# Fitting a nanobody to PilZ

The surface this nanobody covers is a patch of strands and neighbouring loops on PilZ, a type IV pilus assembly protein from Gammaproteobacteria. None of these binders has been made or assayed; structures and binding outcomes alike are computed.

Target, possibly one domain of the protein: MSTSNDKRIHPRLIHRAPVLVVIPDSGKTERLQMQDFSSGGVFINCLNDTLPQIGDEIQIQTLEIEDAPVLDVKVVRVIPQKGFAVEFM

Starting nanobody: QVQLQESGGGLVQAGGSLRLSCTASGRTSSTKVMGWFRQAPGKDREFVAAIFLLLLISDNAGSVKGRFTISRDNAKNTVYLQMNSLKPEDTAVYYCAASRSFSMYDEEDYVYWGQGTQVTVSS

Predicted complex (target, then binder):
Amino acid sequence: MSTSNDKRIHPRLIHRAPVLVVIPDSGKTERLQMQDFSSGGVFINCLNDTLPQIGDEIQIQTLEIEDAPVLDVKVVRVIPQKGFAVEFM
Amino acid sequence: QVQLQESGGGLVQAGGSLRLSCTASGRTSSTKVMGWFRQAPGKDREFVAAIFLLLLISDNAGSVKGRFTISRDNAKNTVYLQMNSLKPEDTAVYYCAASRSFSMYDEEDYVYWGQGTQVTVSS
Repeated sequence: MSTSNDKRIHPRLIHRAPVLVVIPDSGKTERLQMQDFSSGGVFINCLNDTLPQIGDEIQIQTLEIEDAPVLDVKVVRVIPQKGFAVEFM
Repeated sequence: QVQLQESGGGLVQAGGSLRLSCTASGRTSSTKVMGWFRQAPGKDREFVAAIFLLLLISDNAGSVKGRFTISRDNAKNTVYLQMNSLKPEDTAVYYCAASRSFSMYDEEDYVYWGQGTQVTVSS
């Protein structure tokens, strides 16, 4: 178990890889790029005019490997004209 | 409960290679990260490499970058540590470990541990 004052520094790892993003409400599927990974989540590049909103629960699947698991994630940060970050559930 | 079993350790000459394997069994669905730590005699256990099981994201300790590669086989619940260009200072007991958190580097976040496998690199 980590310390009660968890001030550990976790590096941000560049991870540029294709990812399938599935929006459950509409069933819409997008091929996007993961940009980086840090503790608990990934940032996904997206230049679309409409981005998911903070709190949305969506699905992602890396396209790096055959038959990768579909992962449930929550949108935790949105940066217009750049993309959004998701946290694993 | 998750059980981890290492294999592949042994004696090798400097400049040589070994591949360590770690197979996970039991209730593995909550495991997020698997990694390798090592402990040389008289030293603290140290991080070597880890891989995030849900995506192919991995990292290595600086001292082994370019020489060691961590990878996984989803079908076998197995991670591998390919160790190339081995040096006598790589001599240690290598431990496989697994974490339910998304942190890769901190030993205290790893809750499941294997028994260790000895790697000895002769000069």

Numbering runs sequentially along each chain rather than by an antibody scheme. Every swap is in the binder and is compared with the parent, the best design so far.

## Design 1: p.Asp59Ala

Problem. The starting nanobody has no reliable placement on PilZ, so the partners of Asp59 in CDR2 are unknown. Is predicted binding gained or reduced with p.Asp59Ala?

Solution. Reduced, and the parent stays. Removing the negative charge leaves the placement uncertain, so there are no contacts to explain the loss.

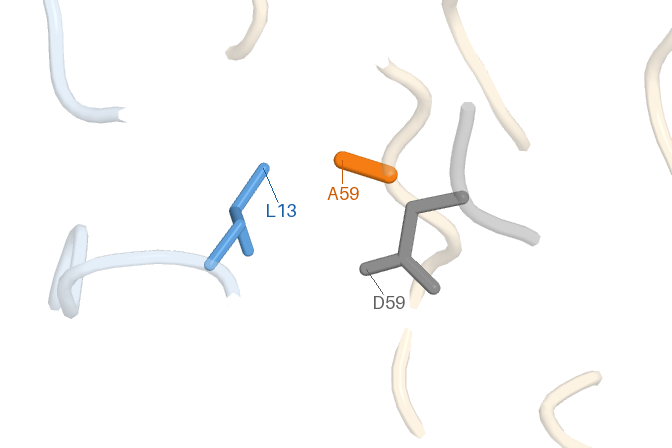
The p.Asp59Ala swap near target Leu13, with the old side chain gray, the new one orange and target residues blue. Each close-up shows one of several predicted models, with close polar atoms joined by dashes; some don't hold up in repeat predictions, and the text doesn't count them.

## Design 2: p.Met104Arg

Problem. Met104 in CDR3 likewise has no known partners. Categorise p.Met104Arg by its predicted effect: affinity-enhancing, affinity-reducing or affinity-neutral.

Solution. Affinity-reducing in the model, so it is dropped. A positive charge replaces a nonpolar chain, but without a dependable pose the cause remains open.

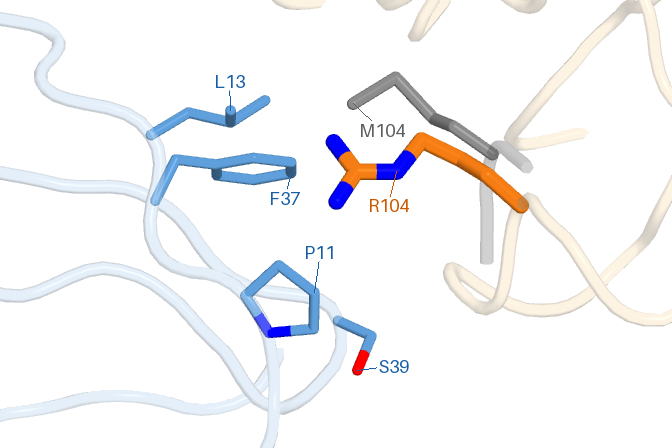
The p.Met104Arg swap with target Pro11, Leu13, Phe37 and Ser39.

## Design 3: p.Ile57Leu

Problem. Ile57 lies in CDR2, its contacts also unresolved. Is the p.Ile57Leu variant expected to keep, gain or lose binding?

Solution. Likely to lose binding, and the parent stands. The side chain's branch point moves outward, but the complex is still too uncertain to interpret.

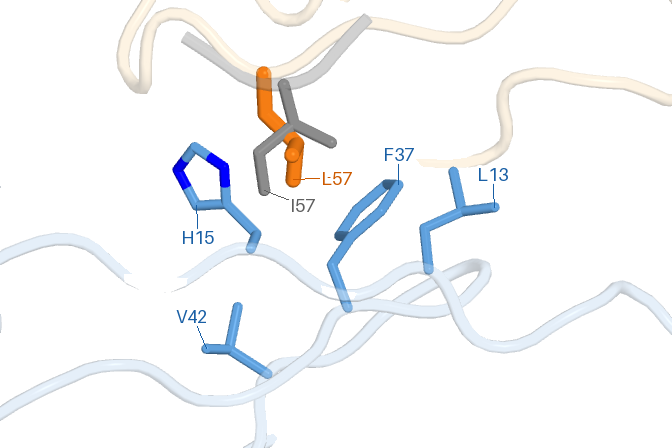
The p.Ile57Leu swap with target Leu13, His15, Phe37 and Val42.

## Design 4: p.Leu54Pro

Problem. Suppose CDR2's Leu54, with no established contacts, becomes proline. Would that be an upgrade for predicted binding?

Solution. Yes, an upgrade, and this becomes the parent. A credible pose emerges, with Pro54 against target Leu71. Proline restricts the backbone and may hold the loop in a shape that fits.

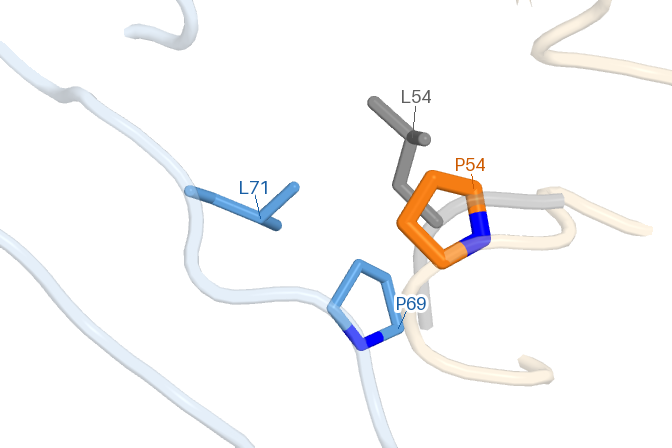
The p.Leu54Pro swap with target Pro69 and Leu71.

## Design 5: p.Phe52Met

Problem. Phe52 in CDR2 rests against target Phe37 and Phe88. Would p.Phe52Met help or hurt the modelled interaction?

Solution. Hurt, and badly; Phe52 stays. The binder no longer settles into a reliable position. Methionine is hydrophobic too, but its flexible chain probably cannot replace a flat ring among aromatic neighbours.

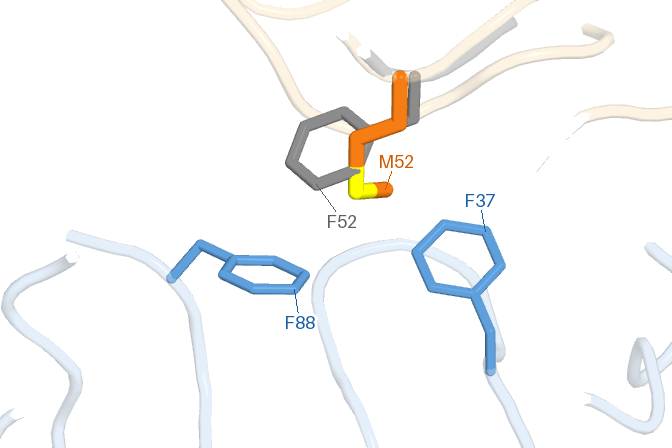
The p.Phe52Met swap with target Phe37 and Phe88.

## Design 6: p.Leu55Trp

Problem. Leu55 in CDR2 touches target Met34, Thr62, Leu71 and Phe88. Judge the p.Leu55Trp variant: does predicted binding drop?

Solution. No, it climbs, and the swap is kept. Trp55 meets target Met34, Phe37, Ile60, Gln61, Thr62 and Leu71, and hydrogen-bonds to the backbone of Pro69. The pose shifts, bringing binder Phe52 onto target Leu71 and parting binder Leu56 from target Ile65. The indole probably suits this site by combining a broad nonpolar face with an NH donor.

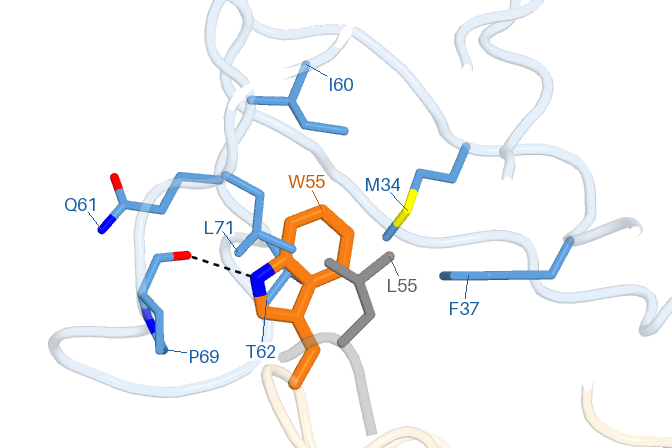
The p.Leu55Trp swap with target Met34, Phe37, Ile60, Gln61, Thr62, Pro69 and Leu71.

## Design 7: p.Glu107Arg

Problem. Glu107 in CDR3 makes no lasting contact with PilZ. Is predicted binding gained or reduced with p.Glu107Arg?

Solution. Neither; it is essentially unchanged, and the parent remains. Arg107 finds no steady partner either, which probably explains why reversing the charge matters so little.

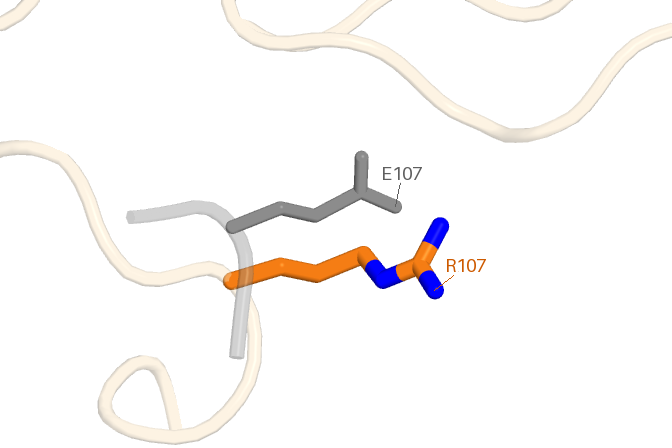
The p.Glu107Arg swap, with no target residue near enough to draw.

## Design 8: p.Phe52Asn

Problem. Phe52 now lies against target Phe37, Leu71 and Phe88. Is p.Phe52Asn predicted to be affinity-enhancing, affinity-reducing or affinity-neutral?

Solution. Strongly affinity-reducing in the model, so it is discarded. The pose becomes unreliable. A small polar amide is a poor match for this oily cluster, and the methionine result suggests that ring shape matters as well as hydrophobicity.

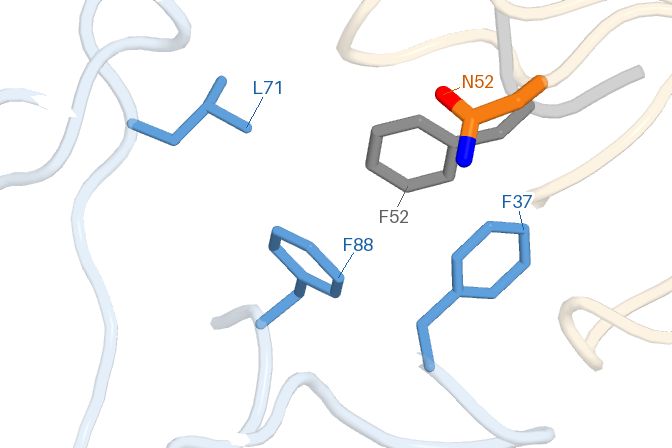
The p.Phe52Asn swap with target Phe37, Leu71 and Phe88.

## Design 9: p.Tyr105Trp

Problem. Tyr105 in CDR3 leans on target Pro11. Should we expect p.Tyr105Trp to keep, gain or lose binding?

Solution. Likely to gain binding, making this the new parent. Trp105 retains target Pro11 and adds Ser38 and Ser39. Aromatic faces pack well against proline, and the larger ring system apparently spans the gap to the serines.

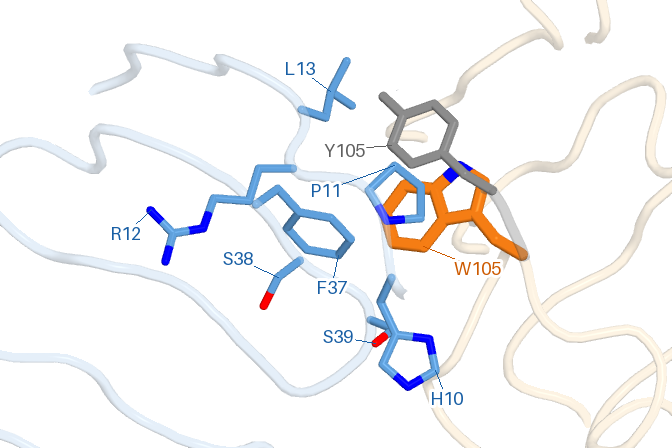
The p.Tyr105Trp swap with target residues including Pro11, Ser38 and Ser39.

## Design 10: p.Trp55Asn

Problem. Trp55 contacts target Met34, Ile60, Gln61, Thr62 and Leu71 and bonds to the Pro69 backbone. Suppose asparagine takes its place. Would that be a predicted upgrade?

Solution. No, a steep downgrade, and Trp55 stays. No trustworthy pose remains. Asparagine can donate a hydrogen bond, but presumably lacks the reach and nonpolar bulk this site needs.

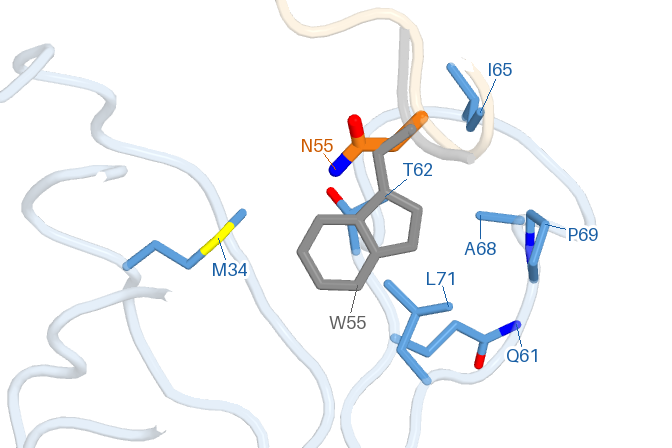
The p.Trp55Asn variant laid onto the parent's pose, with target residues including Met34, Thr62, Pro69 and Leu71.

## Design 11: p.Ile57Leu

Problem. In the current parent, Ile57 sits against target His15 and Phe37. Would p.Ile57Leu help or hurt predicted binding in this setting?

Solution. Hurt, so it is set aside again. Leu57 keeps both partners and adds target Leu13, but its neighbours rearrange. Binder Pro54 leaves target Leu71, while Trp55 trades target Gln61 and the Pro69 hydrogen bond for His15, Phe37 and Val42. Leucine's shape may push the loop out of its better arrangement.

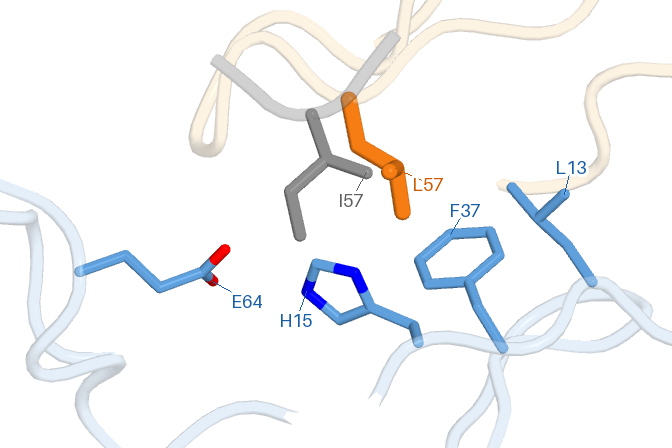
The p.Ile57Leu swap with target Leu13, His15, Phe37 and Glu64.

## Design 12: p.Trp105Pro

Problem. Trp105 covers target Pro11, Ser38 and Ser39. Judge p.Trp105Pro: does predicted binding drop?

Solution. Yes, it drops, and the parent is retained. Pro105 has no stable contact with PilZ. Binder Ser103 gains packing against target Ser39, but binder Met104 loses target Phe37. Proline is probably too small to cover this patch and may also bend CDR3.

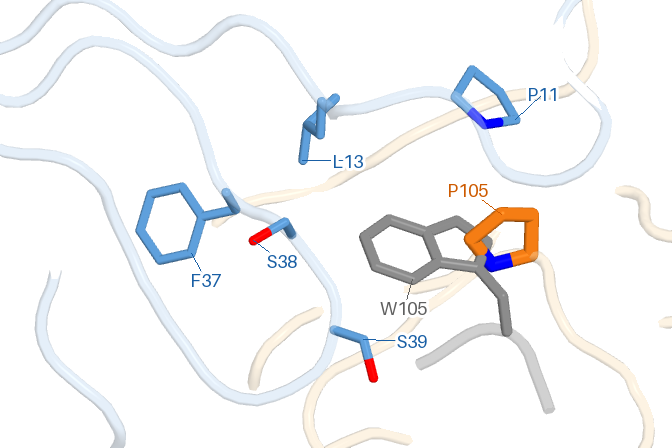
The p.Trp105Pro swap with target Pro11, Leu13, Phe37, Ser38 and Ser39.

## Design 13: p.Trp55Leu

Problem. Trp55 still reaches from target Met34 to Leu71, with its bond to the Pro69 backbone. Is predicted binding gained or reduced with p.Trp55Leu?

Solution. Reduced, so tryptophan stays. Leu55 touches target Thr62, Leu71 and Phe88, without the hydrogen bond. Binder Phe52 loses target Leu71, and binder Trp105 moves from the serines to target His10 and Leu13. Leucine seems to supply enough nonpolar surface to hold a pose, unlike asparagine, but fills the site less well than tryptophan.

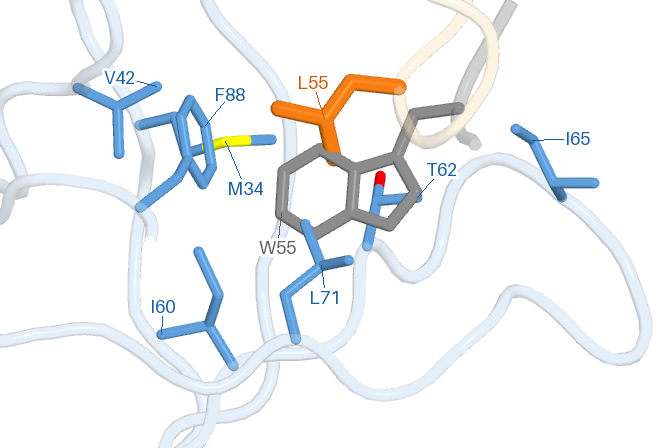
The p.Trp55Leu swap with target residues including Met34, Ile60, Thr62, Leu71 and Phe88.

## Design 14: p.Ile57Val

Problem. Ile57 contacts target His15 and Phe37. Categorise the predicted effect of p.Ile57Val: affinity-enhancing, affinity-reducing or affinity-neutral.

Solution. Affinity-enhancing in the model, and it is carried forward. Val57 keeps both partners, and binder Trp55 gains target Phe37. Valine preserves isoleucine's branching next to the backbone, which leucine lacks, and having one carbon fewer may let the loop settle closer.

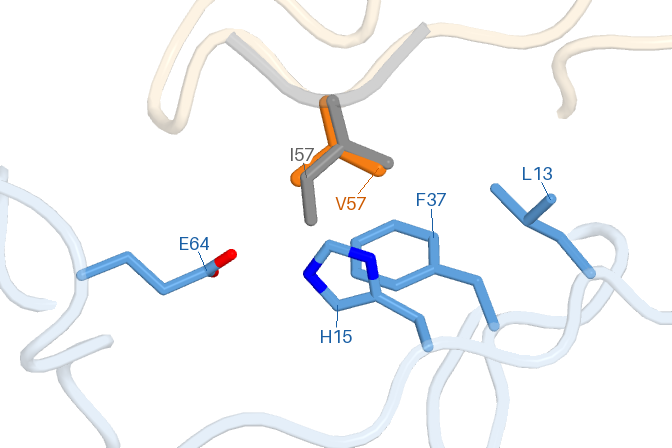
The p.Ile57Val swap with target Leu13, His15, Phe37 and Glu64.

## Design 15: p.Asp106Phe

Problem. Asp106 in CDR3 hydrogen-bonds to target His10. Is p.Asp106Phe expected to keep, gain or lose binding?

Solution. Likely to keep it, and the parent is unchanged. Phe106 replaces the bond with packing against target Arg8, His10 and Pro11. Binder Phe102 trades target Met89 for Gly40, while binder Met104 and Trp105 lose target Phe37 and Ser39, respectively. Gains and losses appear to cancel.

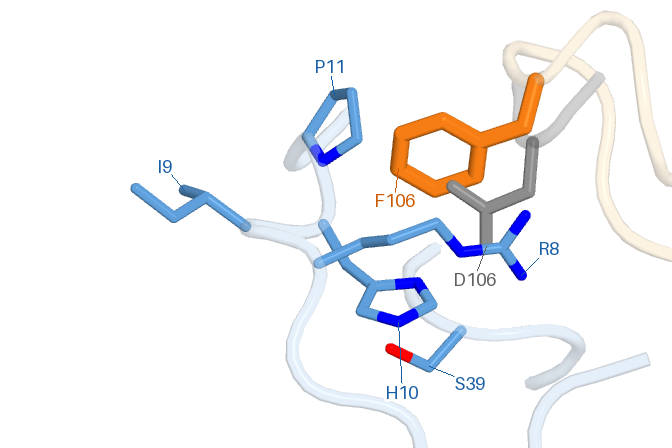
The p.Asp106Phe swap with target Arg8, Ile9, His10, Pro11 and Ser39.

## Design 16: p.Met104Phe

Problem. Met104 touches target Phe37. Suppose it becomes phenylalanine. Would that be an upgrade for predicted binding?

Solution. No, more of a wash, so methionine stays. Phe104 meets target Leu13 instead. Binder Phe102 leaves target Met89 for Gly40, forming a backbone-to-backbone hydrogen bond, and binder Trp105 exchanges target Ser39 for Arg12. The loop seems to find a different but comparable fit.

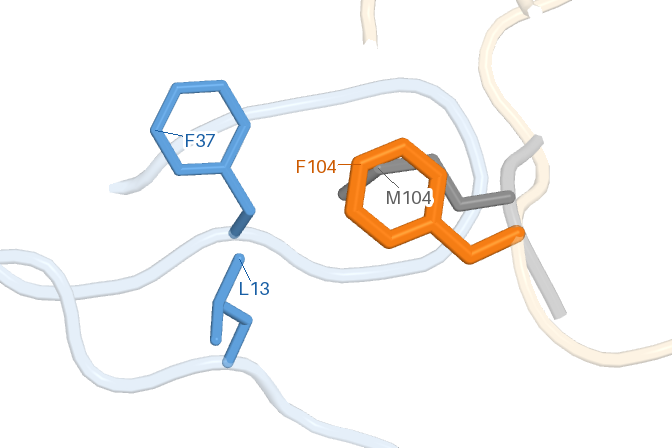
The p.Met104Phe swap with target Leu13 and Phe37.

## The resulting nanobody

Design 14 is the best overall, combining p.Leu54Pro, p.Leu55Trp, p.Ile57Val and p.Tyr105Trp. It is predicted to bind far better than the starting nanobody, and its interface is modelled with confidence.

Final sequence: QVQLQESGGGLVQAGGSLRLSCTASGRTSSTKVMGWFRQAPGKDREFVAAIFLPWLVSDNAGSVKGRFTISRDNAKNTVYLQMNSLKPEDTAVYYCAASRSFSMWDEEDYVYWGQGTQVTVSS

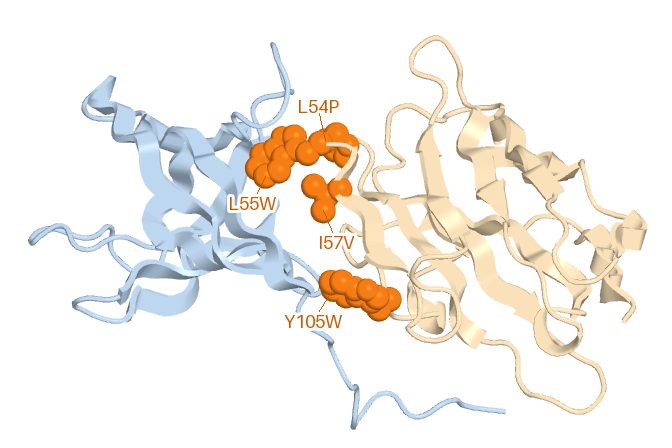
The whole final complex, with the target pale blue, the binder pale orange and the changed side chains as orange spheres.

## What PilZ wants from a binder

The predictions favor a CDR2 that covers the hydrophobic strand surface around target Phe37, Leu71 and Phe88. Binder position 52 prefers phenylalanine's ring, and position 55 prefers tryptophan, which packs broadly and bonds to the target's Pro69 backbone. Proline at 54 and a compact, β-branched valine at 57 support them.

In CDR3, the predictions favor tryptophan at 105, over target Pro11, Leu13, Ser38 and Ser39. Binder Phe102 adds packing against target Phe88 and Met89, and binder Ser103 hydrogen-bonds to target Ser39, though neither position was varied. There is latitude for methionine or phenylalanine at 104, aspartate or phenylalanine at 106, and either charge at 107.

Above all, the predictions argue against replacing the rings at 52 and 55 with nonaromatic side chains. They also disfavor leucine at 57 and proline at 105. Alanine at 59 and arginine at 104 fared worse too, but were tried only before the binder had a reliable pose.